# Replacements in an antibody Fv against endolysin

Endolysin target: MKINQNGLDLLKRFEGVRLKPYLCPAGIATISIGCTYYPDGTKVRMTDPEISPARATEIFLNVLKHYESSVDSFTRDDITQNQFDALVSLSYNIGTGALKKSTLLKKVNADPNDKFIESQFLIWNKVNGVPVKGLTLRRQAESKLYFS

Starting Fv, numbered sequentially along each chain: VH: QVQLQQSDAELVKPGASVKISCKASGYTSTSFEAHWVKQKPEQGLEWIGYIIAAIDDTKYNEKFKGKATLTADKSSSTAYMQLNSLTSEDSAVYFCKMKRLQYWGQGTTLTVSS VL: DIVMTQSQKFMSTSLGNRVSVTCKASQNIGSFLAWFQQKPGQSPKTLIYSATKRASGVPDRFTGSGSGTDFTLTINNVQSEDLAEYFCQQTNSAPRTFGGGTKLEIK

Folding the sequences together gives this model.
């Protein structure tokens, strides 16, 4: 499966777009929407020039392929597009490894209509054990998309 | 085009075990989901369970817990179902189906006879 | 377990007619329903998934409809090769139970 416009809009809303290189919290040169590499495999450098919005989109869609592929391989064969998009948005933020081991994923595969799936999105709202409002809002939006 | 090839028919005695294989040819990803289905002659279909190879996740119909064990070999794109403590009630045709494939395996006939 | 009921065990029709095979779930399964065709002596083949989506290579004369608890497989312009048994399956939750099947005969 591939992410649709609903998922892309959600990711753009919460990730933001940077057209100039910046340092992520881990000190890695980053551009576009959390990307540390260009589509050709070369690393982002802090000396790299500003990119166009169209180029930023191209880089983002390239990075996104990994998350699409991972979520697709982790999930049952018949989840809805909105369910898929919500899970891709979450995994982009928490990492595919965290999704793979999550109770959320186990519940989705067991019963994609399980009402406790909402709370399993919402628990992914902490930085260093402390709830962050921005993450809570993102999880709520992702959960709303999942159940749409 | 991916094809599903199941192992050959088995004739076994009560109390034995059997391991049925389902190999996807033309599919080289370690990411696959296999479902197993039982059909007795002139009867309906029963879902046994699935395995999602990428995350080592299995789910079983409670009726088949302890009877069936689902495994996968990611490197060969092969799913396995082991059936234990066989009785005449286990005599059936067993089908595999994989994620994103509309084709089912050809079926494996199991006959449990004393 | 979610019980899937196909109330008609046998149906008979003529070439070119329209026939509808029904399936009822004992509880709401949303759109998580599949339809299968099994011809005599053959493995099942997937016709419909997610209640309404045709599998690749399935003719347009096969359509799925419904959601929640009531589902229908419609075969328009019935052909001789449609002689088969048709099963529904809920795919919402384990165990992924099948309906009892509907055998279609063509006069």
């Amino acid at each position: 499966m591939k992410i649709n416009q609903n998922g892309l809009d959600l990711l753009k809303r919460f990730e933001g777009v940077r057209l100039k290189p910046y340092l992520c919290p881990a000190g890695i040169a980053t551009i576009s929407i959390g990307c540390t590499y260009y589509p050709d495999g070369t690393k982002v450098r802090m000396t790299d020039p500003e990119i166009s919005p169209a180029r930023a989109t191209e880089i983002f869609l390239n990075v996104l392929k990994h998350y699409e592929s991972s979520v697709d391989s982790f999930t049952r064969d018949d989840i809805t597009q909105n369910q898929f998009d919500a899970l891709v948005s979450l995994s982009y933020n928490i990492g595919t490894g965290a999704l793979k081991k999550s109770t959320l994923l186990k519940k989705v595969n067991a019963d994609p209509n399980d009402k406790f799936i909402e709370s399993q999105f919402l628990i992914w709202n902490k930085v260093n054990g402390v709830p962050v409002k921005g993450l809570t809002l993102r999880r709520q939006a992702e959960s709303k998309l999942y159940f749409s | 085009q991916v094809q599903l090839q199941q192992s050959d028919a088995e004739l076994v005695k009560p109390g034995a075990s059997v391991k049925i294989s389902c190999k996807a040819s033309g599919y080289t990803s370690t990411s696959f989901e296999a479902h197993w289905v039982k059909q007795k002659p002139e009867q309906g279909l029963e879902w046994i369970g699935y395995i999602i190879a990428a995350i080592d996740d299995t789910k079983y119909n409670e009726k088949f817990k302890g009877k069936a064990t689902l495994t996968a070999d990611k490197s060969s794109s092969t799913a396995y179902m082991q059936l234990n403590s066989l009785t005449s009630e286990d005599s059936a045709v067993y089908f595999c189906k994989m994620k994103r494939l509309q084709y089912w395996g050809q079926g494996t006939t199991l006959t449990v006879s004393s | 377990d979610i019980v899937m009921t196909q109330s008609q065990k046998f149906m008979s029709t003529s070439l070119g007619n329209r026939v509808s095979v029904t399936c009822k779930a004992s509880q709401n399964i949303g759109s998580f329903l599949a339809w299968f065709q099994q011809k005599p002596g053959q493995s099942p083949k997937t016709l419909i998934y997610s209640a309404t989506k045709r599998a690749s290579g399935v003719p347009d004369r096969f359509t799925g409809s419904g959601s929640g608890t009531d589902f229908t497989l419609t075969i328009n312009n019935v052909q001789s090769e449609d002689l088969a048994e048709y099963f529904c399956q809920q795919t919402n939750s384990a165990p992924r139970t099948f309906g009892g099947g509907t055998k279609l005969e063509i006069k």

All structures and binding effects here were computed rather than measured, and may be mistaken.

## Step 1: light S50P

Light S50 in CDR-L2, which only grazed target D78, became proline. The variant was predicted to bind more weakly than the starting design, which remained the reference. Proline made no lasting contact, although neighbouring light Y49 gained a hydrogen bond to target D78. Its rigid backbone may have made proline a poor fit for this loop.

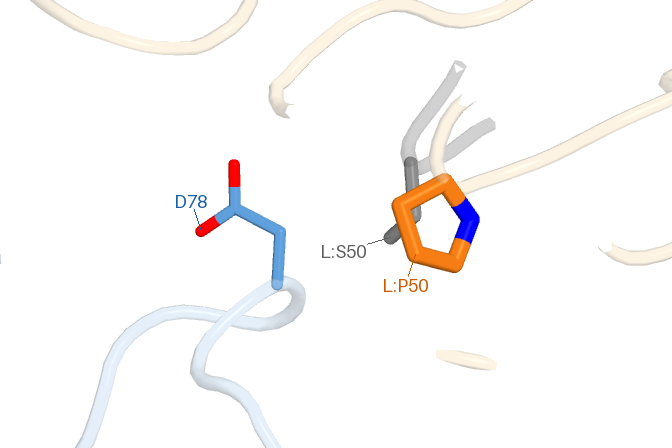
Light S50P beside target D78, with the old side chain gray, the new one orange and the target blue. Each close-up shows one of several predicted models, with close polar atoms joined by dashes; a bond that most other predictions lack is treated as absent in the text.

## Step 2: heavy I55F

Phenylalanine replaced heavy I55, a CDR-H2 residue nestled against target F74, K100 and L105. This was expected to reduce affinity sharply. No reliable binding arrangement emerged, perhaps because the ring was too bulky for this largely nonpolar patch.

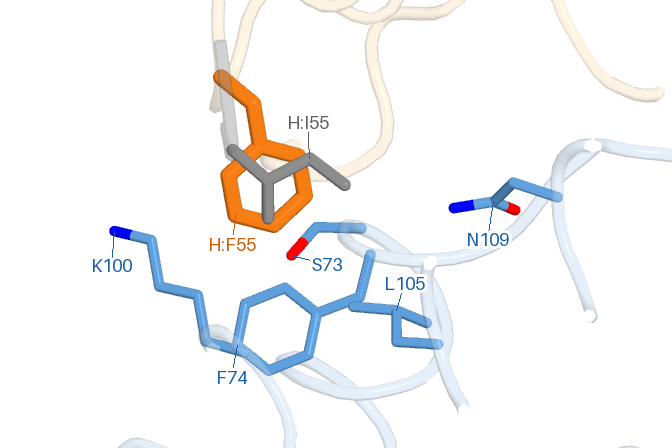
Heavy I55F among target S73, F74, K100, L105 and N109.

## Step 3: heavy R100G and light A94V

Heavy R100 in CDR-H3, salt-bridged to target D72, became glycine, while light A94 in CDR-L3, just brushing target A110, became valine. The pair outperformed the reference in silico and was carried forward.

The salt bridge disappeared, but the glycine backbone hydrogen-bonded to target D77 and the larger valine rested on target A110. Heavy E33 also lost contact with target D77, plausibly easing repulsion between the acids. Heavy Y50, heavy D57 and light T91 gained contacts with target A110, K106 and R76, respectively. Neither replacement could be credited alone.

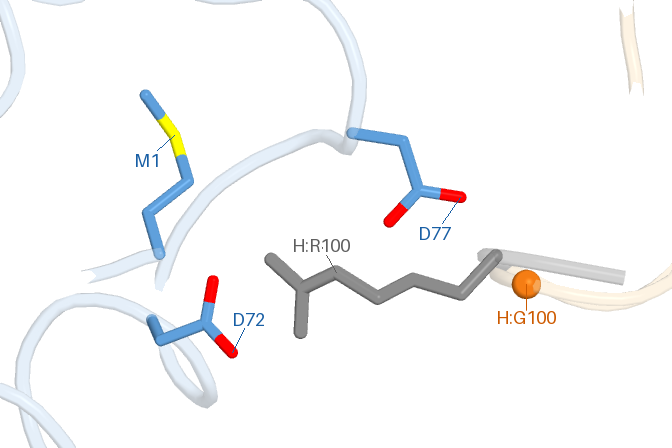
Heavy R100G with target M1, D72 and D77.

## Step 4: heavy I52R

Heavy I52 in CDR-H2 lay against target N109. With arginine there, predicted binding was far weaker, and the complex could not be modelled with confidence. A long, charged side chain was probably hard to accommodate.

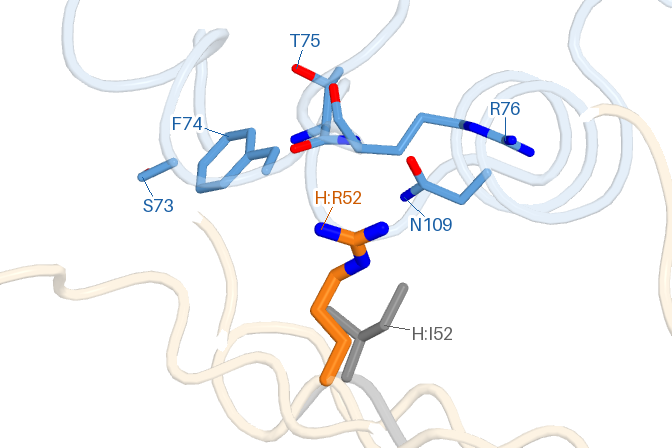
Heavy I52R near target S73, F74, T75, R76 and N109.

## Step 5: light N92G

Glycine replaced light N92 in CDR-L3, a hydrogen-bond partner of target N113. The design underperformed in silico. The glycine backbone bonded to target R76, but the N113 bond vanished, as did one between light T91 and target R76. The exchange apparently did not repay the loss of the amide.

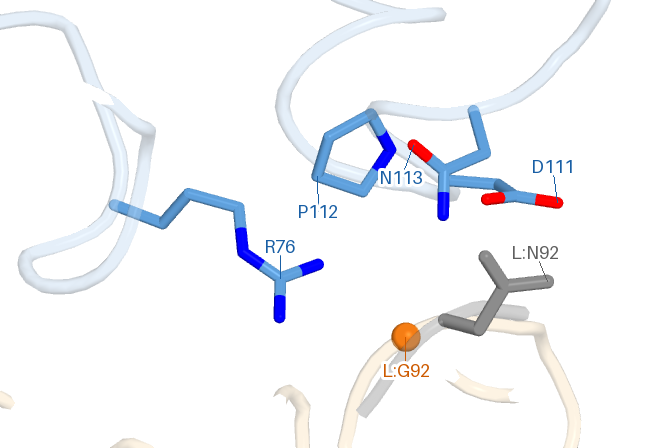
Light N92G with target R76, D111, P112 and N113.

## Step 6: light S93E

Light S93 in CDR-L3, hydrogen-bonded to target D111, became glutamate. Predicted affinity hardly moved, so the reference kept serine. Glutamate leaned on target D111 without that bond; its flexibility may have kept the two negative charges apart.

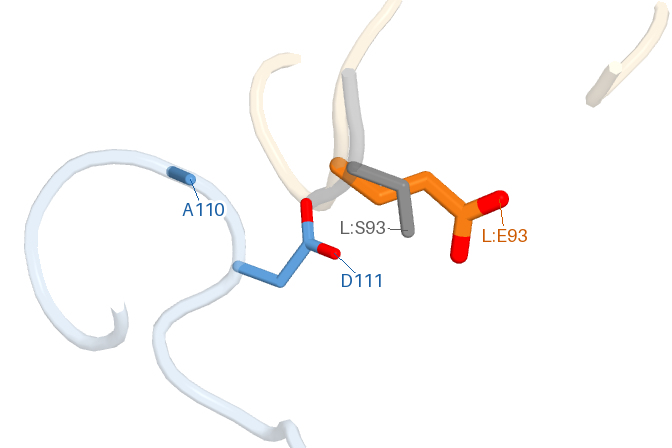
Light S93E beside target A110 and D111.

## Step 7: heavy Y50L

Heavy Y50 in CDR-H2 hydrogen-bonded to the backbone of target A110. Replacing it with leucine was expected to reduce affinity greatly. The Fv had no dependable placement, possibly because leucine lacked both the reach and the hydroxyl of tyrosine.

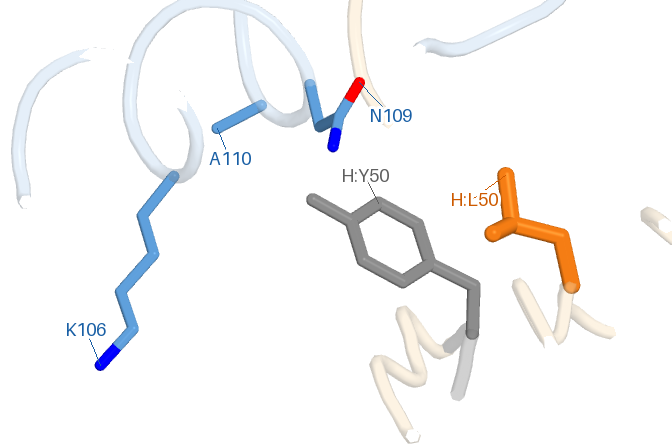
Heavy Y50L with target K106, N109 and A110.

## Step 8: heavy Y50T

The same tyrosine, with its bond to target A110, next became threonine. This variant was predicted to bind more weakly than the reference. Threonine held no stable contact, several interactions gained in step 3 disappeared, and heavy E33 again approached target D77. A hydroxyl on so short a side chain seemingly could not span the gap.

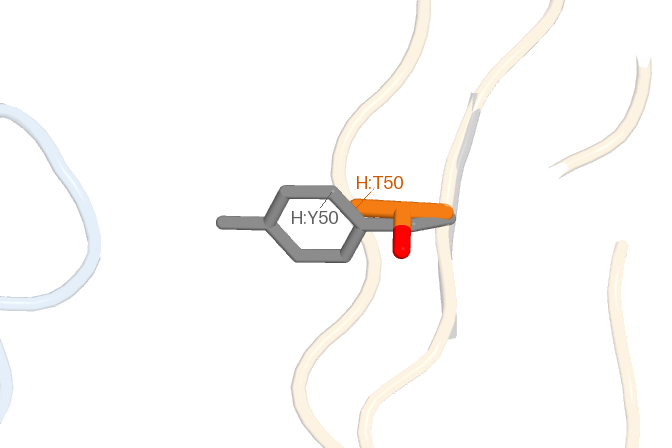
Heavy Y50T, with the old binder laid onto the new pose.

## Step 9: light I29R

Arginine replaced light I29 in CDR-L1, which had no consistent contact with the target. The replacement underperformed in silico. Arginine found no partner either, yet heavy Y50, D57 and G100 lost contacts and heavy E33 came close to target D77. Disturbing the loop's internal packing may have shifted the whole Fv.

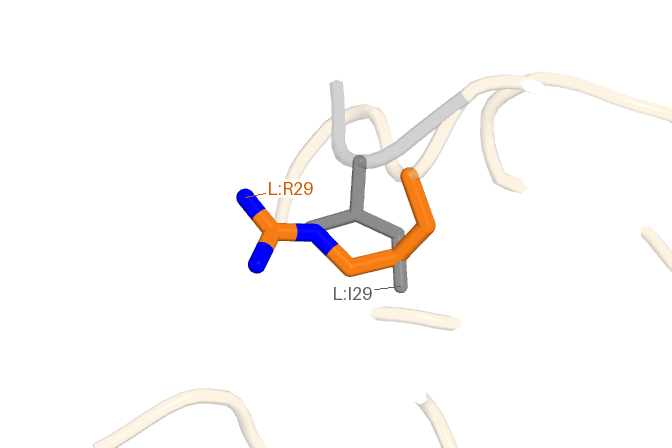
Light I29R, with no target residue close enough to draw.

## Step 10: light I29L

Light I29, still clear of the target in the reference, became leucine. Computed binding was essentially unchanged, and isoleucine stayed. Leucine merely skimmed target N113 and probably filled the same hydrophobic role within the loop.

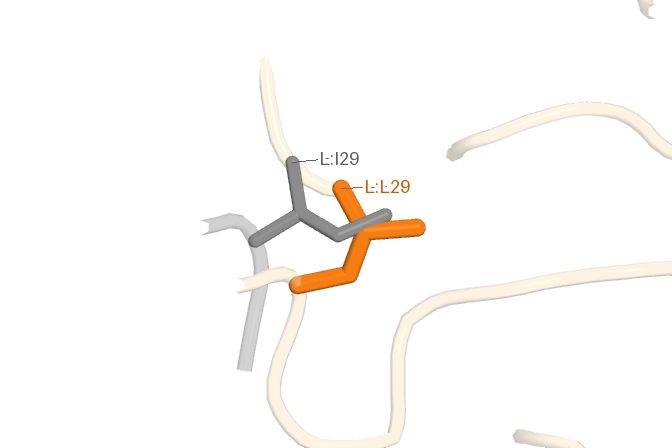
Light I29L, with no target residue within drawing range.

## Step 11: heavy I55T

Heavy I55, now seated on target F74 and L105, became threonine. Much weaker binding was predicted, and no convincing pose was found. Threonine is branched like isoleucine but smaller and polar. Together with step 2, this suggested that the patch selected for both shape and hydrophobicity.

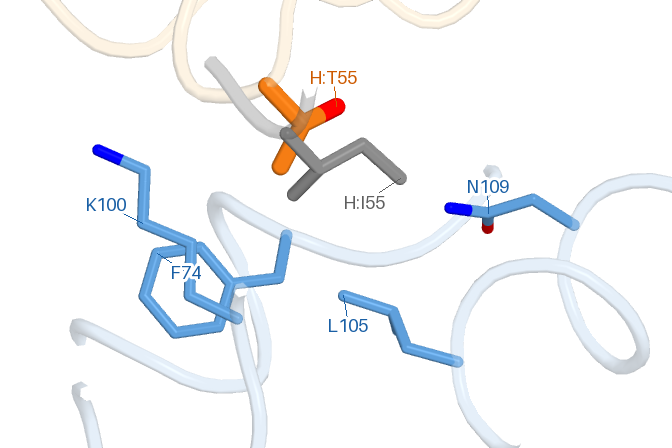
Heavy I55T among target F74, K100, L105 and N109.

## Step 12: light F32G

The ring of light F32 in CDR-L1 covered target D78 and P112. Its replacement by glycine underperformed badly in silico, leaving the binding arrangement uncertain. Glycine removed a broad packing surface and probably loosened the loop as well.

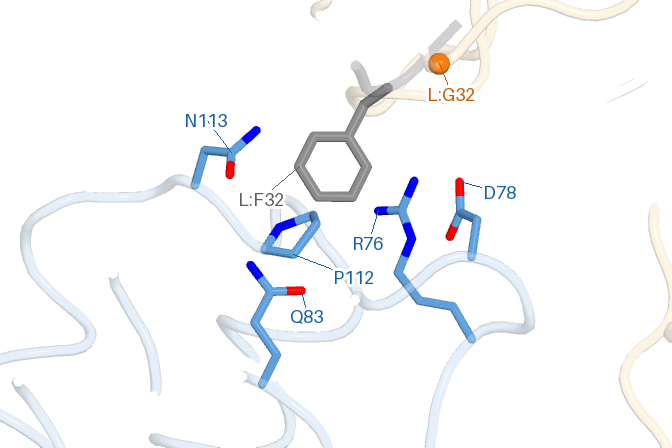
Light F32G with target R76, D78, Q83, P112 and N113.

## Step 13: light G30H

Light G30 in CDR-L1, which made no lasting target contact, became histidine. This was expected to enhance affinity, and the variant became the reference. Histidine settled against target N113, likely adding contact surface without disturbing the rest of the interface.

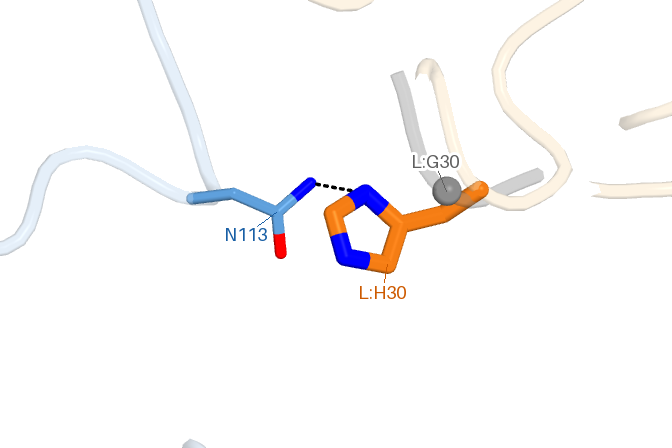
Light G30H beside target N113.

## Step 14: light Y49F

Phenylalanine replaced light Y49, a framework residue in marginal contact with target D77. The variant performed about like the reference in silico and was not kept. Phenylalanine had no regular partner on the target, suggesting that the hydroxyl had contributed little.

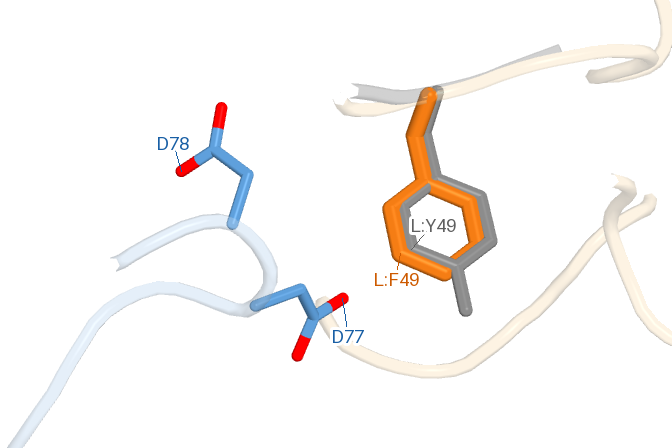
Light Y49F near target D77 and D78.

## Step 15: heavy I52H

Heavy I52, resting on target N109, became histidine. The design was predicted to bind more tightly and took over as the reference. Histidine packed against target F74 and hydrogen-bonded to its backbone, while heavy S31 gained a bond to the backbone of target S73. Unlike arginine, the compact ring apparently offered a polar group that fitted the space.

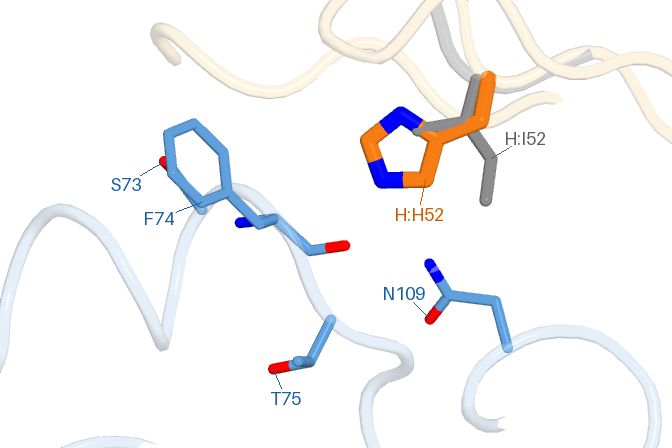
Heavy I52H with target S73, F74, T75 and N109.

## Step 16: light S93I

Isoleucine replaced light S93, by now only lightly touching target A110 and D111. Predicted affinity fell steeply. Isoleucine pressed against target D111, and light T91 lost a hydrogen bond to target R76. Since glutamate had been tolerated, branching or hydrophobicity seemed a likelier cause than size, though the contacts did not fully explain so large a drop.

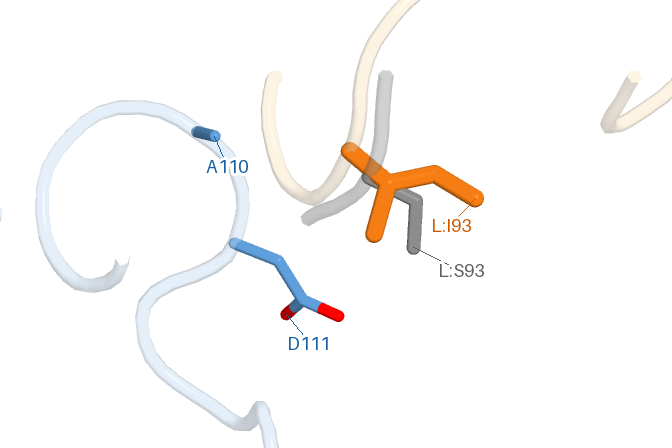
Light S93I beside target A110 and D111.

## Step 17: heavy E33F

Heavy E33 in CDR-H1, which scarcely reached target T75 and R76, became phenylalanine. This replacement outperformed the reference in silico and was retained. The ring lay against target T75, R76 and N109, while heavy T30, S31 and H52 gained hydrogen bonds to target S73. It probably filled loosely occupied space, besides removing an acid from the neighbourhood of target D77.

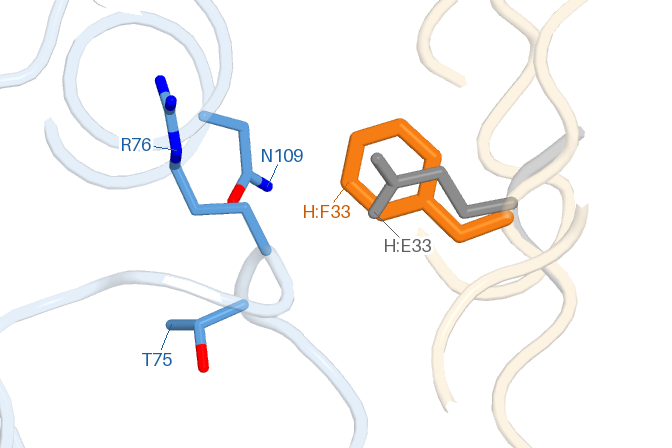
Heavy E33F with target T75, R76 and N109.

## The final design

The best design combined heavy E33F, I52H and R100G with light G30H and A94V. It was predicted to bind far more tightly than the start, through a confidently modelled interface.

Final Fv: VH: QVQLQQSDAELVKPGASVKISCKASGYTSTSFFAHWVKQKPEQGLEWIGYIHAAIDDTKYNEKFKGKATLTADKSSSTAYMQLNSLTSEDSAVYFCKMKGLQYWGQGTTLTVSS VL: DIVMTQSQKFMSTSLGNRVSVTCKASQNIHSFLAWFQQKPGQSPKTLIYSATKRASGVPDRFTGSGSGTDFTLTINNVQSEDLAEYFCQQTNSVPRTFGGGTKLEIK

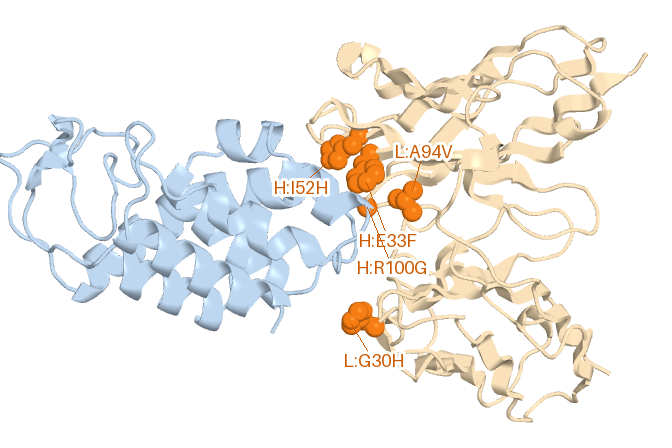
The final complex, with the target pale blue, the binder pale orange and side chains that differ from the start as orange spheres.

## What this target wants

On the heavy chain, the predictions favored an aromatic ring at 33 against target T75, R76 and N109, a tyrosine at 50 reaching the backbone of target A110, a compact hydrogen-bonding ring at 52 beside target F74, and isoleucine at 55 on target F74 and L105. Target D77 was met by the positive charge of heavy K97 and the backbone of heavy G100, a replacement tested only alongside light V94.

On the light chain, they favored rings at 30 and 32 over target N113, P112 and D78, an amide at 92 bonding to target N113, an aliphatic residue at 29 and a polar one at 93.

They argued against arginine at heavy 52 or light 29, proline at light 50, isoleucine at light 93, a bulkier or more polar residue at heavy 55, and trimming heavy Y50, light F32 or light N92.